An arginine stands out in this site, with a glutamate right beside it in the chain. The pair puts a positive and a negative charge next to each other at the edge of an otherwise mostly greasy, helical surface. They belong to the target, a YciI family protein from Nevskia, and the binder is an antibody Fv, a heavy and a light variable domain. Both the structures and the verdicts on binding come from computer models, and nothing here has been measured.

Target: MKHFLVESTYLVPLATLETVRGAHRVYLQAGIDQGMVLCAGPQASGVGGVILVRGDSQETIEAFFASDPYVREGFARYRYVEFKPVLHAPLLADWTGAA

Starting binder, heavy then light chain: VH: QVQLQESGPGLVAPSQSLSITCTVSGFSLTSRHYNWVRQPPGKGLEWLGMITNSGSTYYNSALKSRLSISKDNSKSQVFLKMNSLHTDDTARYYCARDEYASMRYWGQGTTVTVSS VL: DIVLTQSPASLSASVGETVTITCRASGNIYNFLAWYQQKQGKSPQLLVYYASNLADGVPSRFSGSGSGTQYSLKINSLQPDDFGSYYCQHSFPTITFGGGTKLEIK

Binder residues carry the prefix H: or L:, target residues carry none, and numbering runs straight along each chain as shown. The arginine is R72 and the glutamate E73. In the starting model the heavy chain handles this charged edge: H:D98 forms a salt bridge with R72, and H:R32 forms one with E73. The light chain covers the greasy part, with L:Y30, L:F32 and L:F92 lying over A23, V26, Y27, A30, F64 and P69. L:Y30 also hydrogen-bonds to D33. The starting binder is the current lead until a mutant replaces it.

In this model, H:D98Q together with L:F32I appears to leave the binder worse at binding the target, so the current lead stays. H:D98, in CDR-H3, makes the salt bridge with R72, while L:F32, in CDR-L1, rests against A23, Y27 and P69. The mutant's pose is too uncertain to show what replaces those contacts. Glutamine has no charge to offer R72, which may be part of the cost, but the two changes come together and their shares can't be separated.

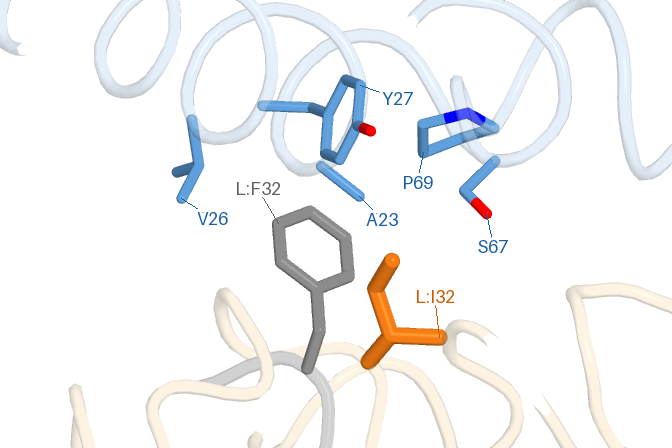
Close-up of L:F32I near target residues A23, V26, Y27, S67 and P69, with the old side chain in gray, the new one in orange and the target's residues in blue. In every panel, a dashed line is a polar contact in that particular model; the text goes by what most predictions agree on, which may be fewer bonds.

The H:S31G mutant is predicted to bind the target more weakly than the current lead, and it is not carried forward. H:S31 is in CDR-H1, next to H:R32, and has only marginal contact with E73 and G74. The model gives no reliable pose for the glycine, so the contacts don't explain the drop. One possibility is that glycine, the most flexible residue, leaves this loop less well ordered.

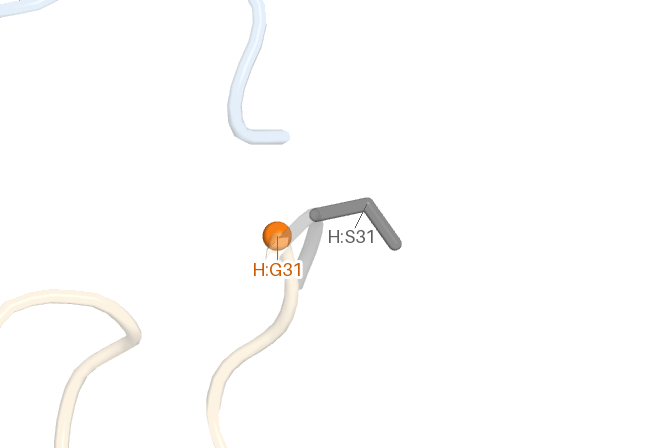
Close-up of H:S31G, where no target residue is close enough to be drawn.

With H:N53K, the binder is expected to bind the target less readily, and the current lead is unchanged. H:N53 sits in CDR-H2 at the rim of the interface, only just within reach of V71 and G74. The lysine's position can't be read with any confidence. Neither of those two target residues has a charged side chain, so a long, positively charged one probably finds little there to pair with.

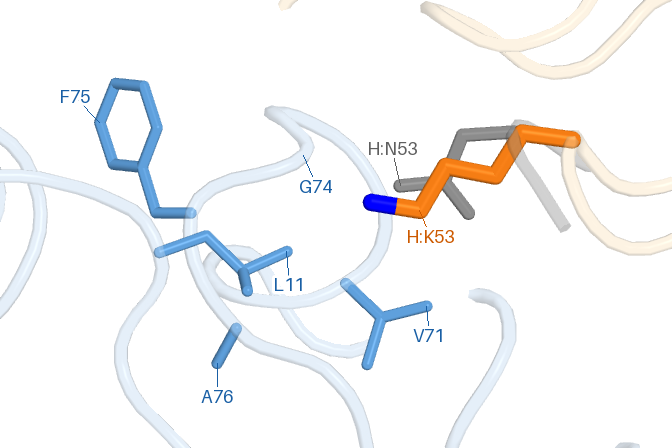
Close-up of H:N53K near target residues L11, V71, G74, F75 and A76.

The likely effect of H:A101S is that binding gets stronger, and this mutant becomes the current lead. The residue is in CDR-H3, against R72. As alanine, it touches R72 and its backbone hydrogen-bonds to E73. As serine, it keeps both contacts, and its backbone is also modelled hydrogen-bonding to R72. Serine is barely larger than alanine, which probably lets the loop stay close to the target. The added bond comes from the backbone, so it is no proof that the new hydroxyl does the work.

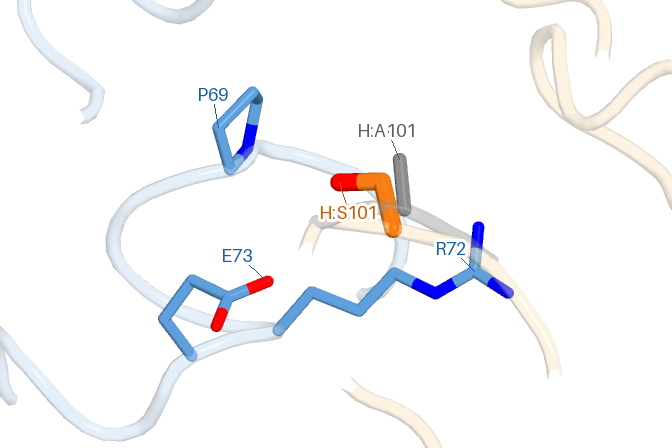
Close-up of H:A101S near target residues P69, R72 and E73.

Predicted binding affinity following H:S101Q and L:Y30I turns out much lower, and the current lead keeps H:S101 and L:Y30. Before the changes, H:S101 lies against R72 with backbone hydrogen bonds to R72 and E73, and L:Y30, in CDR-L1, covers V26 and A30 while hydrogen-bonding to D33. The new pose is too unsure to interpret. Isoleucine has no polar group with which to replace the bond to D33, a plausible part of the loss, but this pair doesn't show which change matters more.

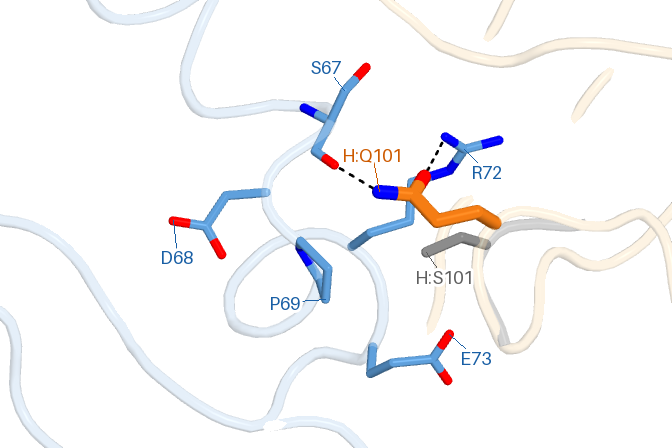
Close-up of H:S101Q near target residues S67, D68, P69, R72 and E73.

In this model, L:I95T appears to leave the binder better at binding the target, and the change joins H:A101S in the current lead. L:I95 is in CDR-L3 and only grazes R72; the threonine has no lasting contact with the target at all. Elsewhere H:Y100 now rests against E73, but the side chain of H:Y58 loses a hydrogen bond to the backbone of E62, and H:S101 loses its backbone bond to E73. That balance doesn't account for the gain. Threonine is more polar than isoleucine and may simply be better suited to a spot with so little greasy contact.

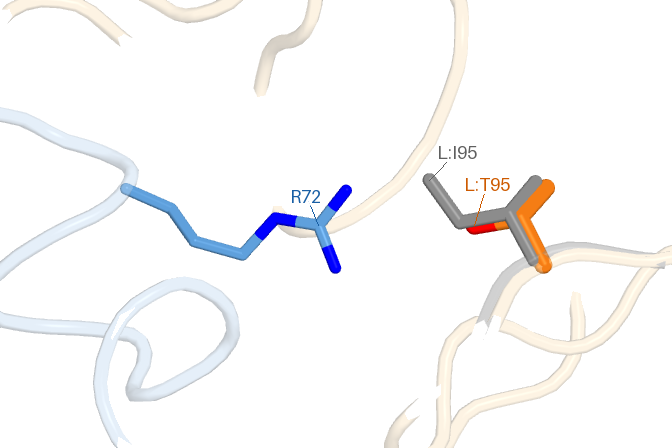
Close-up of L:I95T near target residue R72.

The mutant carrying H:Y100Q and L:Y50G is predicted to bind far more weakly than the current lead, which stays in place. H:Y100, in CDR-H3, lies over V20 and E73, and its backbone hydrogen-bonds to E73. Glutamine keeps the backbone bond but loses the side-chain contact. In CDR-L2, L:Y50 covers A23, and glycine has no side chain to do so. L:P93 picks up contact with F64, evidently too little to compensate. Two aromatic rings go at once, a likely reason for the size of the drop, though neither loss is tested alone.

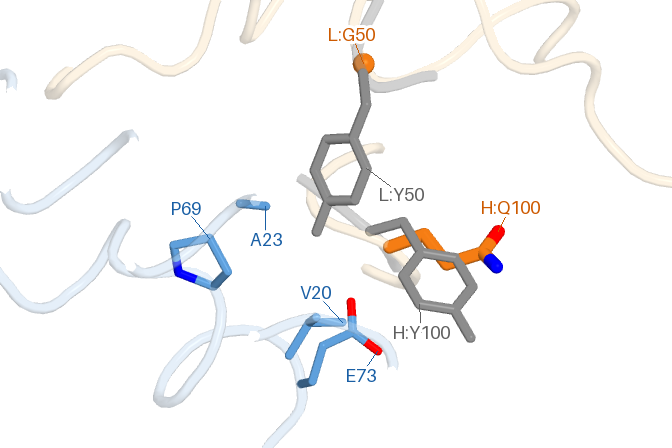
Close-up of H:Y100Q and L:Y50G near target residues V20, A23, P69 and E73.

With H:S56G, the binder is expected to bind the target about as before, so the current lead is kept. H:S56 is in CDR-H2 but has no steady contact with the target, and neither does the glycine. Trimming a small side chain that isn't touching anything on the target probably costs little, and the model agrees.

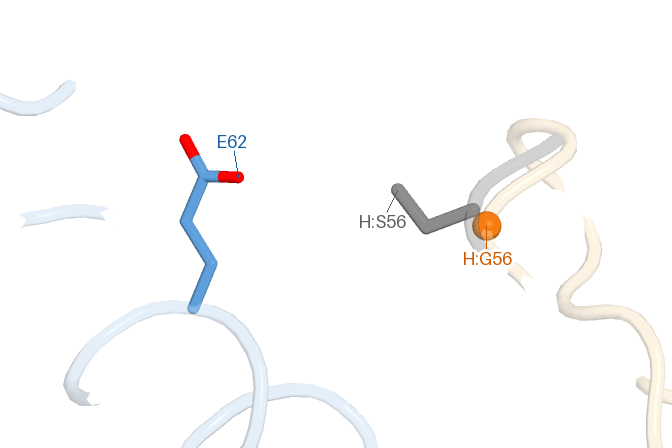
Close-up of H:S56G near target residue E62.

The likely effect of L:F32L is that binding gets much weaker, and the current lead keeps its phenylalanine. L:F32 reaches A23, Y27 and P69 from CDR-L1, but the leucine holds on to Y27 alone. L:Y50 gains some contact with V20, which doesn't make up for it. Leucine is greasy too, so greasiness alone doesn't seem to be enough here; the flat aromatic ring probably matters.

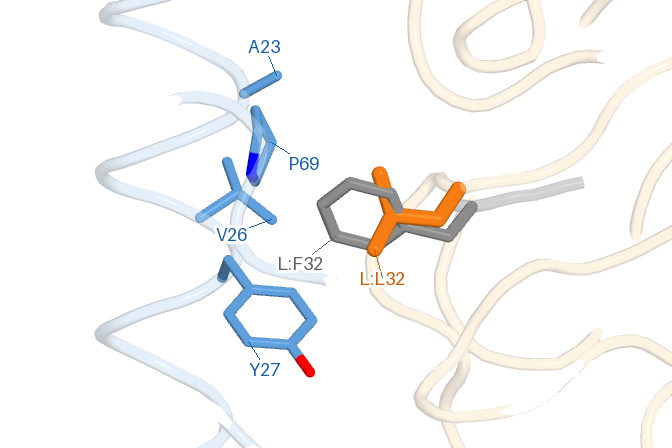
Close-up of L:F32L near target residues A23, V26, Y27 and P69.

Predicted binding affinity following H:S101T and L:F32N turns out much lower, and neither change is kept. In the current lead H:S101 touches R72, and L:F32 covers A23, Y27 and P69. No trustworthy pose is available for the mutant. Asparagine is polar and has no ring, a poor match for that greasy patch, which may explain much of the loss. What threonine does at H:101 can't be told from this pair.

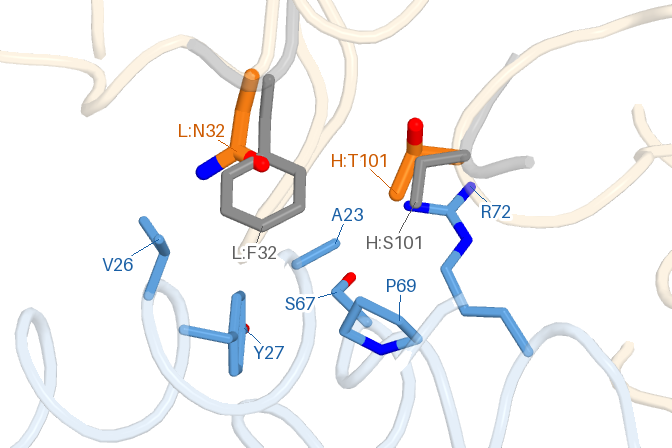
H:S101T and L:F32N laid onto the earlier design's pose, near target residues A23, V26, Y27, S67, P69 and R72.

In this model, H:E99R appears to leave the binder better at binding the target, and the current lead now carries it along with H:A101S and L:I95T. H:E99 is in CDR-H3, beside H:D98, and only skims E73. The arginine forms a salt bridge with that same residue. The simplest reading is charge: two negative side chains near each other give way to an opposite pair.

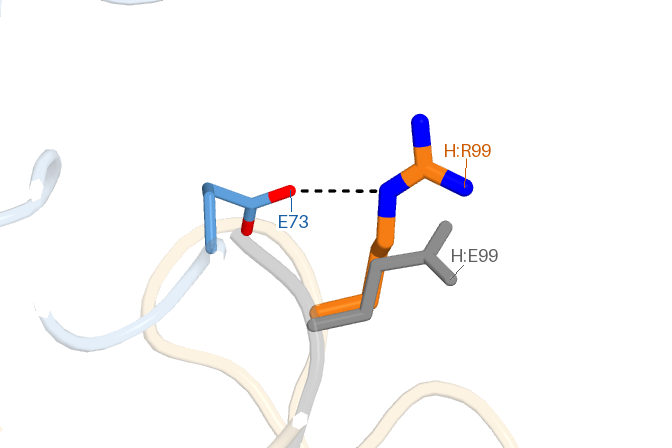
Close-up of H:E99R near target residue E73.

The mutant with H:H33Y and L:N31G is predicted to bind more strongly than the current lead, and it takes over that role with both changes. At H:33, in CDR-H1, the side chain hydrogen-bonds to the backbone of A66 before and after. The histidine also touches V71 and R72, the tyrosine A66 and R72. L:31, in CDR-L1, has no steady target contact either way. H:M50 now reaches R72 and L:F92 reaches F64, while H:R32 loses some contact with E73 and H:N53 a hydrogen bond to the backbone of V71. Tyrosine's larger ring may help, but the gain belongs to the pair.

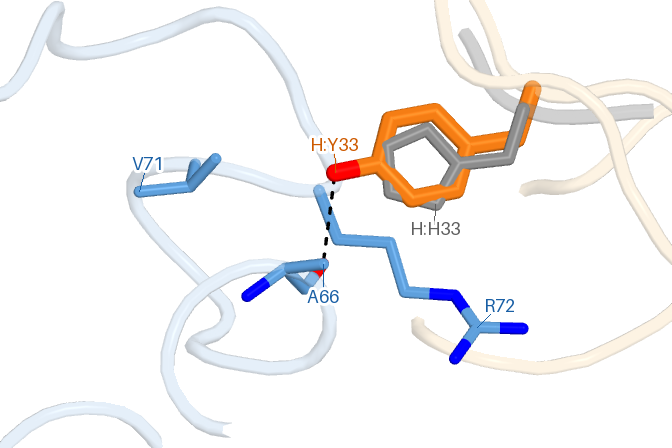
Close-up of H:H33Y near target residues A66, V71 and R72.

With L:Y30I, now on its own, the binder is expected to bind the target less readily, and the tyrosine stays in the current lead. Isoleucine still covers V26 and A30 and even adds Y27, but it loses D33 altogether, hydrogen bond included. L:S91 gains a backbone hydrogen bond to R72, while H:Y58 loses A63 and L:F92 loses A30 and F64. The greasy contact at L:30 largely survives, so the missing polar group is the likelier cause.

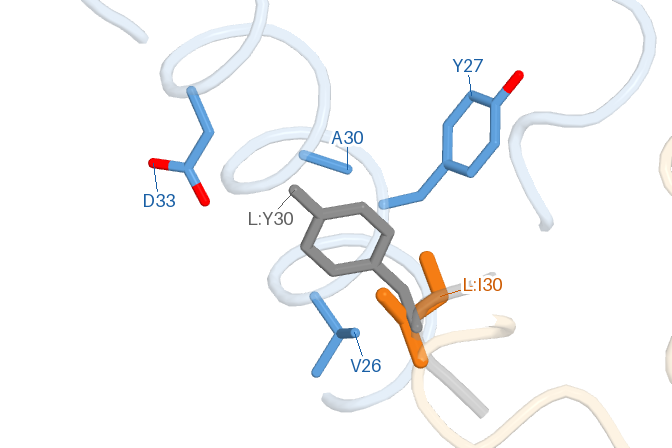
Close-up of L:Y30I near target residues V26, Y27, A30 and D33.

The likely effect of L:Y30N and L:P93F is that binding gets weaker, so the current lead holds. Asparagine at L:30 touches only V26, leaving A30 and D33 uncovered. It is polar, yet no bond to D33 appears, perhaps because it is much shorter than tyrosine. L:P93, in CDR-L3, offers a backbone hydrogen bond to S67; phenylalanine keeps it and adds contact with A63 and F64. Meanwhile H:M50 loses R72 and L:F92 loses F64. The pair doesn't show whether phenylalanine at L:93 helps or hurts by itself.

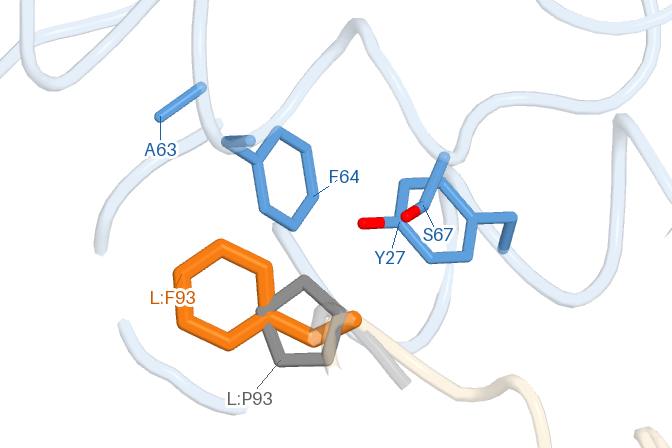
Close-up of L:P93F near target residues Y27, A63, F64 and S67.

Predicted binding affinity following L:F32W turns out lower, and the current lead keeps L:F32. Read by its own contacts, the tryptophan looks like an improvement: it still covers A23, Y27 and P69, adds V26, and its side chain hydrogen-bonds to the backbone of S67. Around it, though, L:Y30 no longer lies against D33 and L:F92 loses F64. Tryptophan is bulkier than phenylalanine and may be crowding its neighbors.

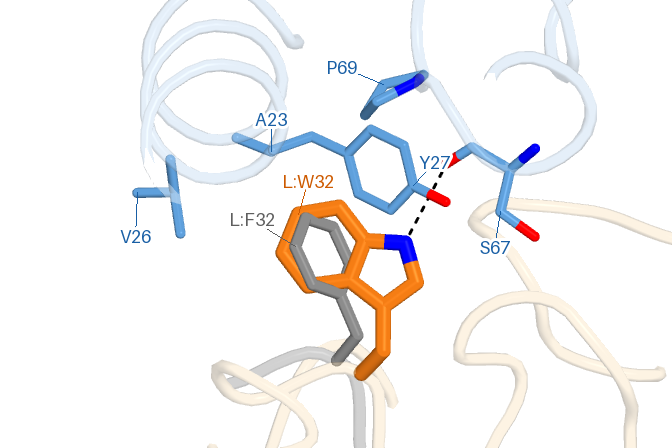
Close-up of L:F32W near target residues A23, V26, Y27, S67 and P69.

In this model, L:F92L appears to leave the binder worse at binding the target, and the current lead is unchanged. L:F92, in CDR-L3, covers Y27, A30 and F64. The leucine keeps Y27 and picks up S67 but loses the other two. L:S91 gains hydrogen bonds to R72, while H:M50 loses R72 and H:Y58 loses A63 and A66. Leucine's smaller, non-aromatic side chain probably fills this greasy spot less well.

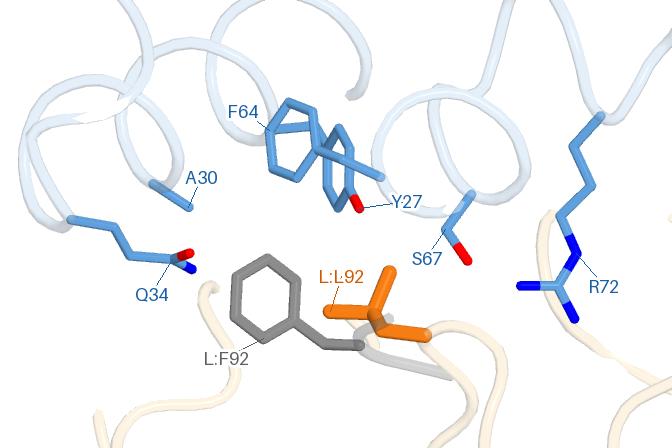
Close-up of L:F92L near target residues Y27, A30, Q34, F64, S67 and R72.

The overall best is therefore the mutant that brought in H:H33Y and L:N31G, on top of H:A101S, L:I95T and H:E99R. It is predicted to bind far better than the starting binder, and its modelled interface is a confident one.

Final binder, heavy then light chain: VH: QVQLQESGPGLVAPSQSLSITCTVSGFSLTSRYYNWVRQPPGKGLEWLGMITNSGSTYYNSALKSRLSISKDNSKSQVFLKMNSLHTDDTARYYCARDRYSSMRYWGQGTTVTVSS VL: DIVLTQSPASLSASVGETVTITCRASGNIYGFLAWYQQKQGKSPQLLVYYASNLADGVPSRFSGSGSGTQYSLKINSLQPDDFGSYYCQHSFPTTTFGGGTKLEIK

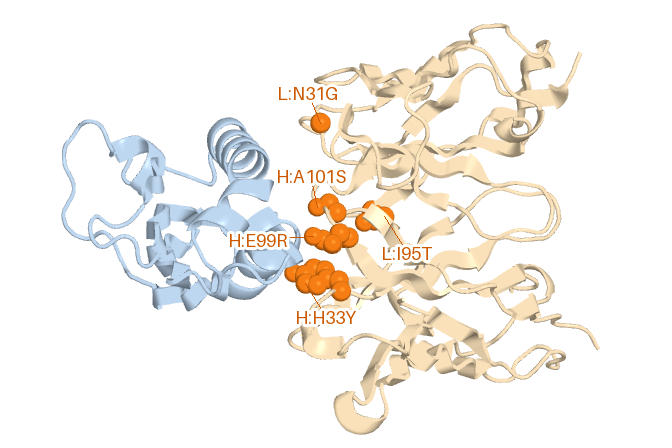
The whole final complex, with the target in pale blue, the binder in pale orange and the side chains that differ from the start as orange spheres.

What this target wants, as far as the predictions go, is opposite charges at one edge and well-sized aromatic rings across the rest. For R72 they favor a negative side chain at H:98, though its loss is only tested alongside another change. For E73 they favor positive ones: arginine at H:99 has direct support, while H:R32 makes a salt bridge but is never varied. At H:101 serine is preferred to alanine; larger residues there appear only in losing pairs, so they are doubtful rather than excluded.

On the greasy side, L:32 is the most thoroughly tested position, and phenylalanine is favored: leucine is predicted to be much worse and tryptophan worse, with isoleucine and asparagine faring badly in pairs. L:92 also prefers phenylalanine to leucine. L:30 wants a side chain that is both aromatic and polar, and tyrosine fits, covering V26 and A30 while bonding to D33. Tyrosines at H:100 and L:50 look worth keeping, though they are only removed together. Tyrosine at H:33 and glycine at L:31 are favored as a pair.

Changes to avoid, on these predictions, are trimming or swapping the light chain's rings, and altering H:S31 or putting lysine at H:53, even though both positions sit at the margin. H:56 seems to tolerate glycine. L:95 does better with threonine than isoleucine for reasons the contacts don't reveal, and L:F32W is a reminder that more contacts at one residue needn't mean better predicted binding overall.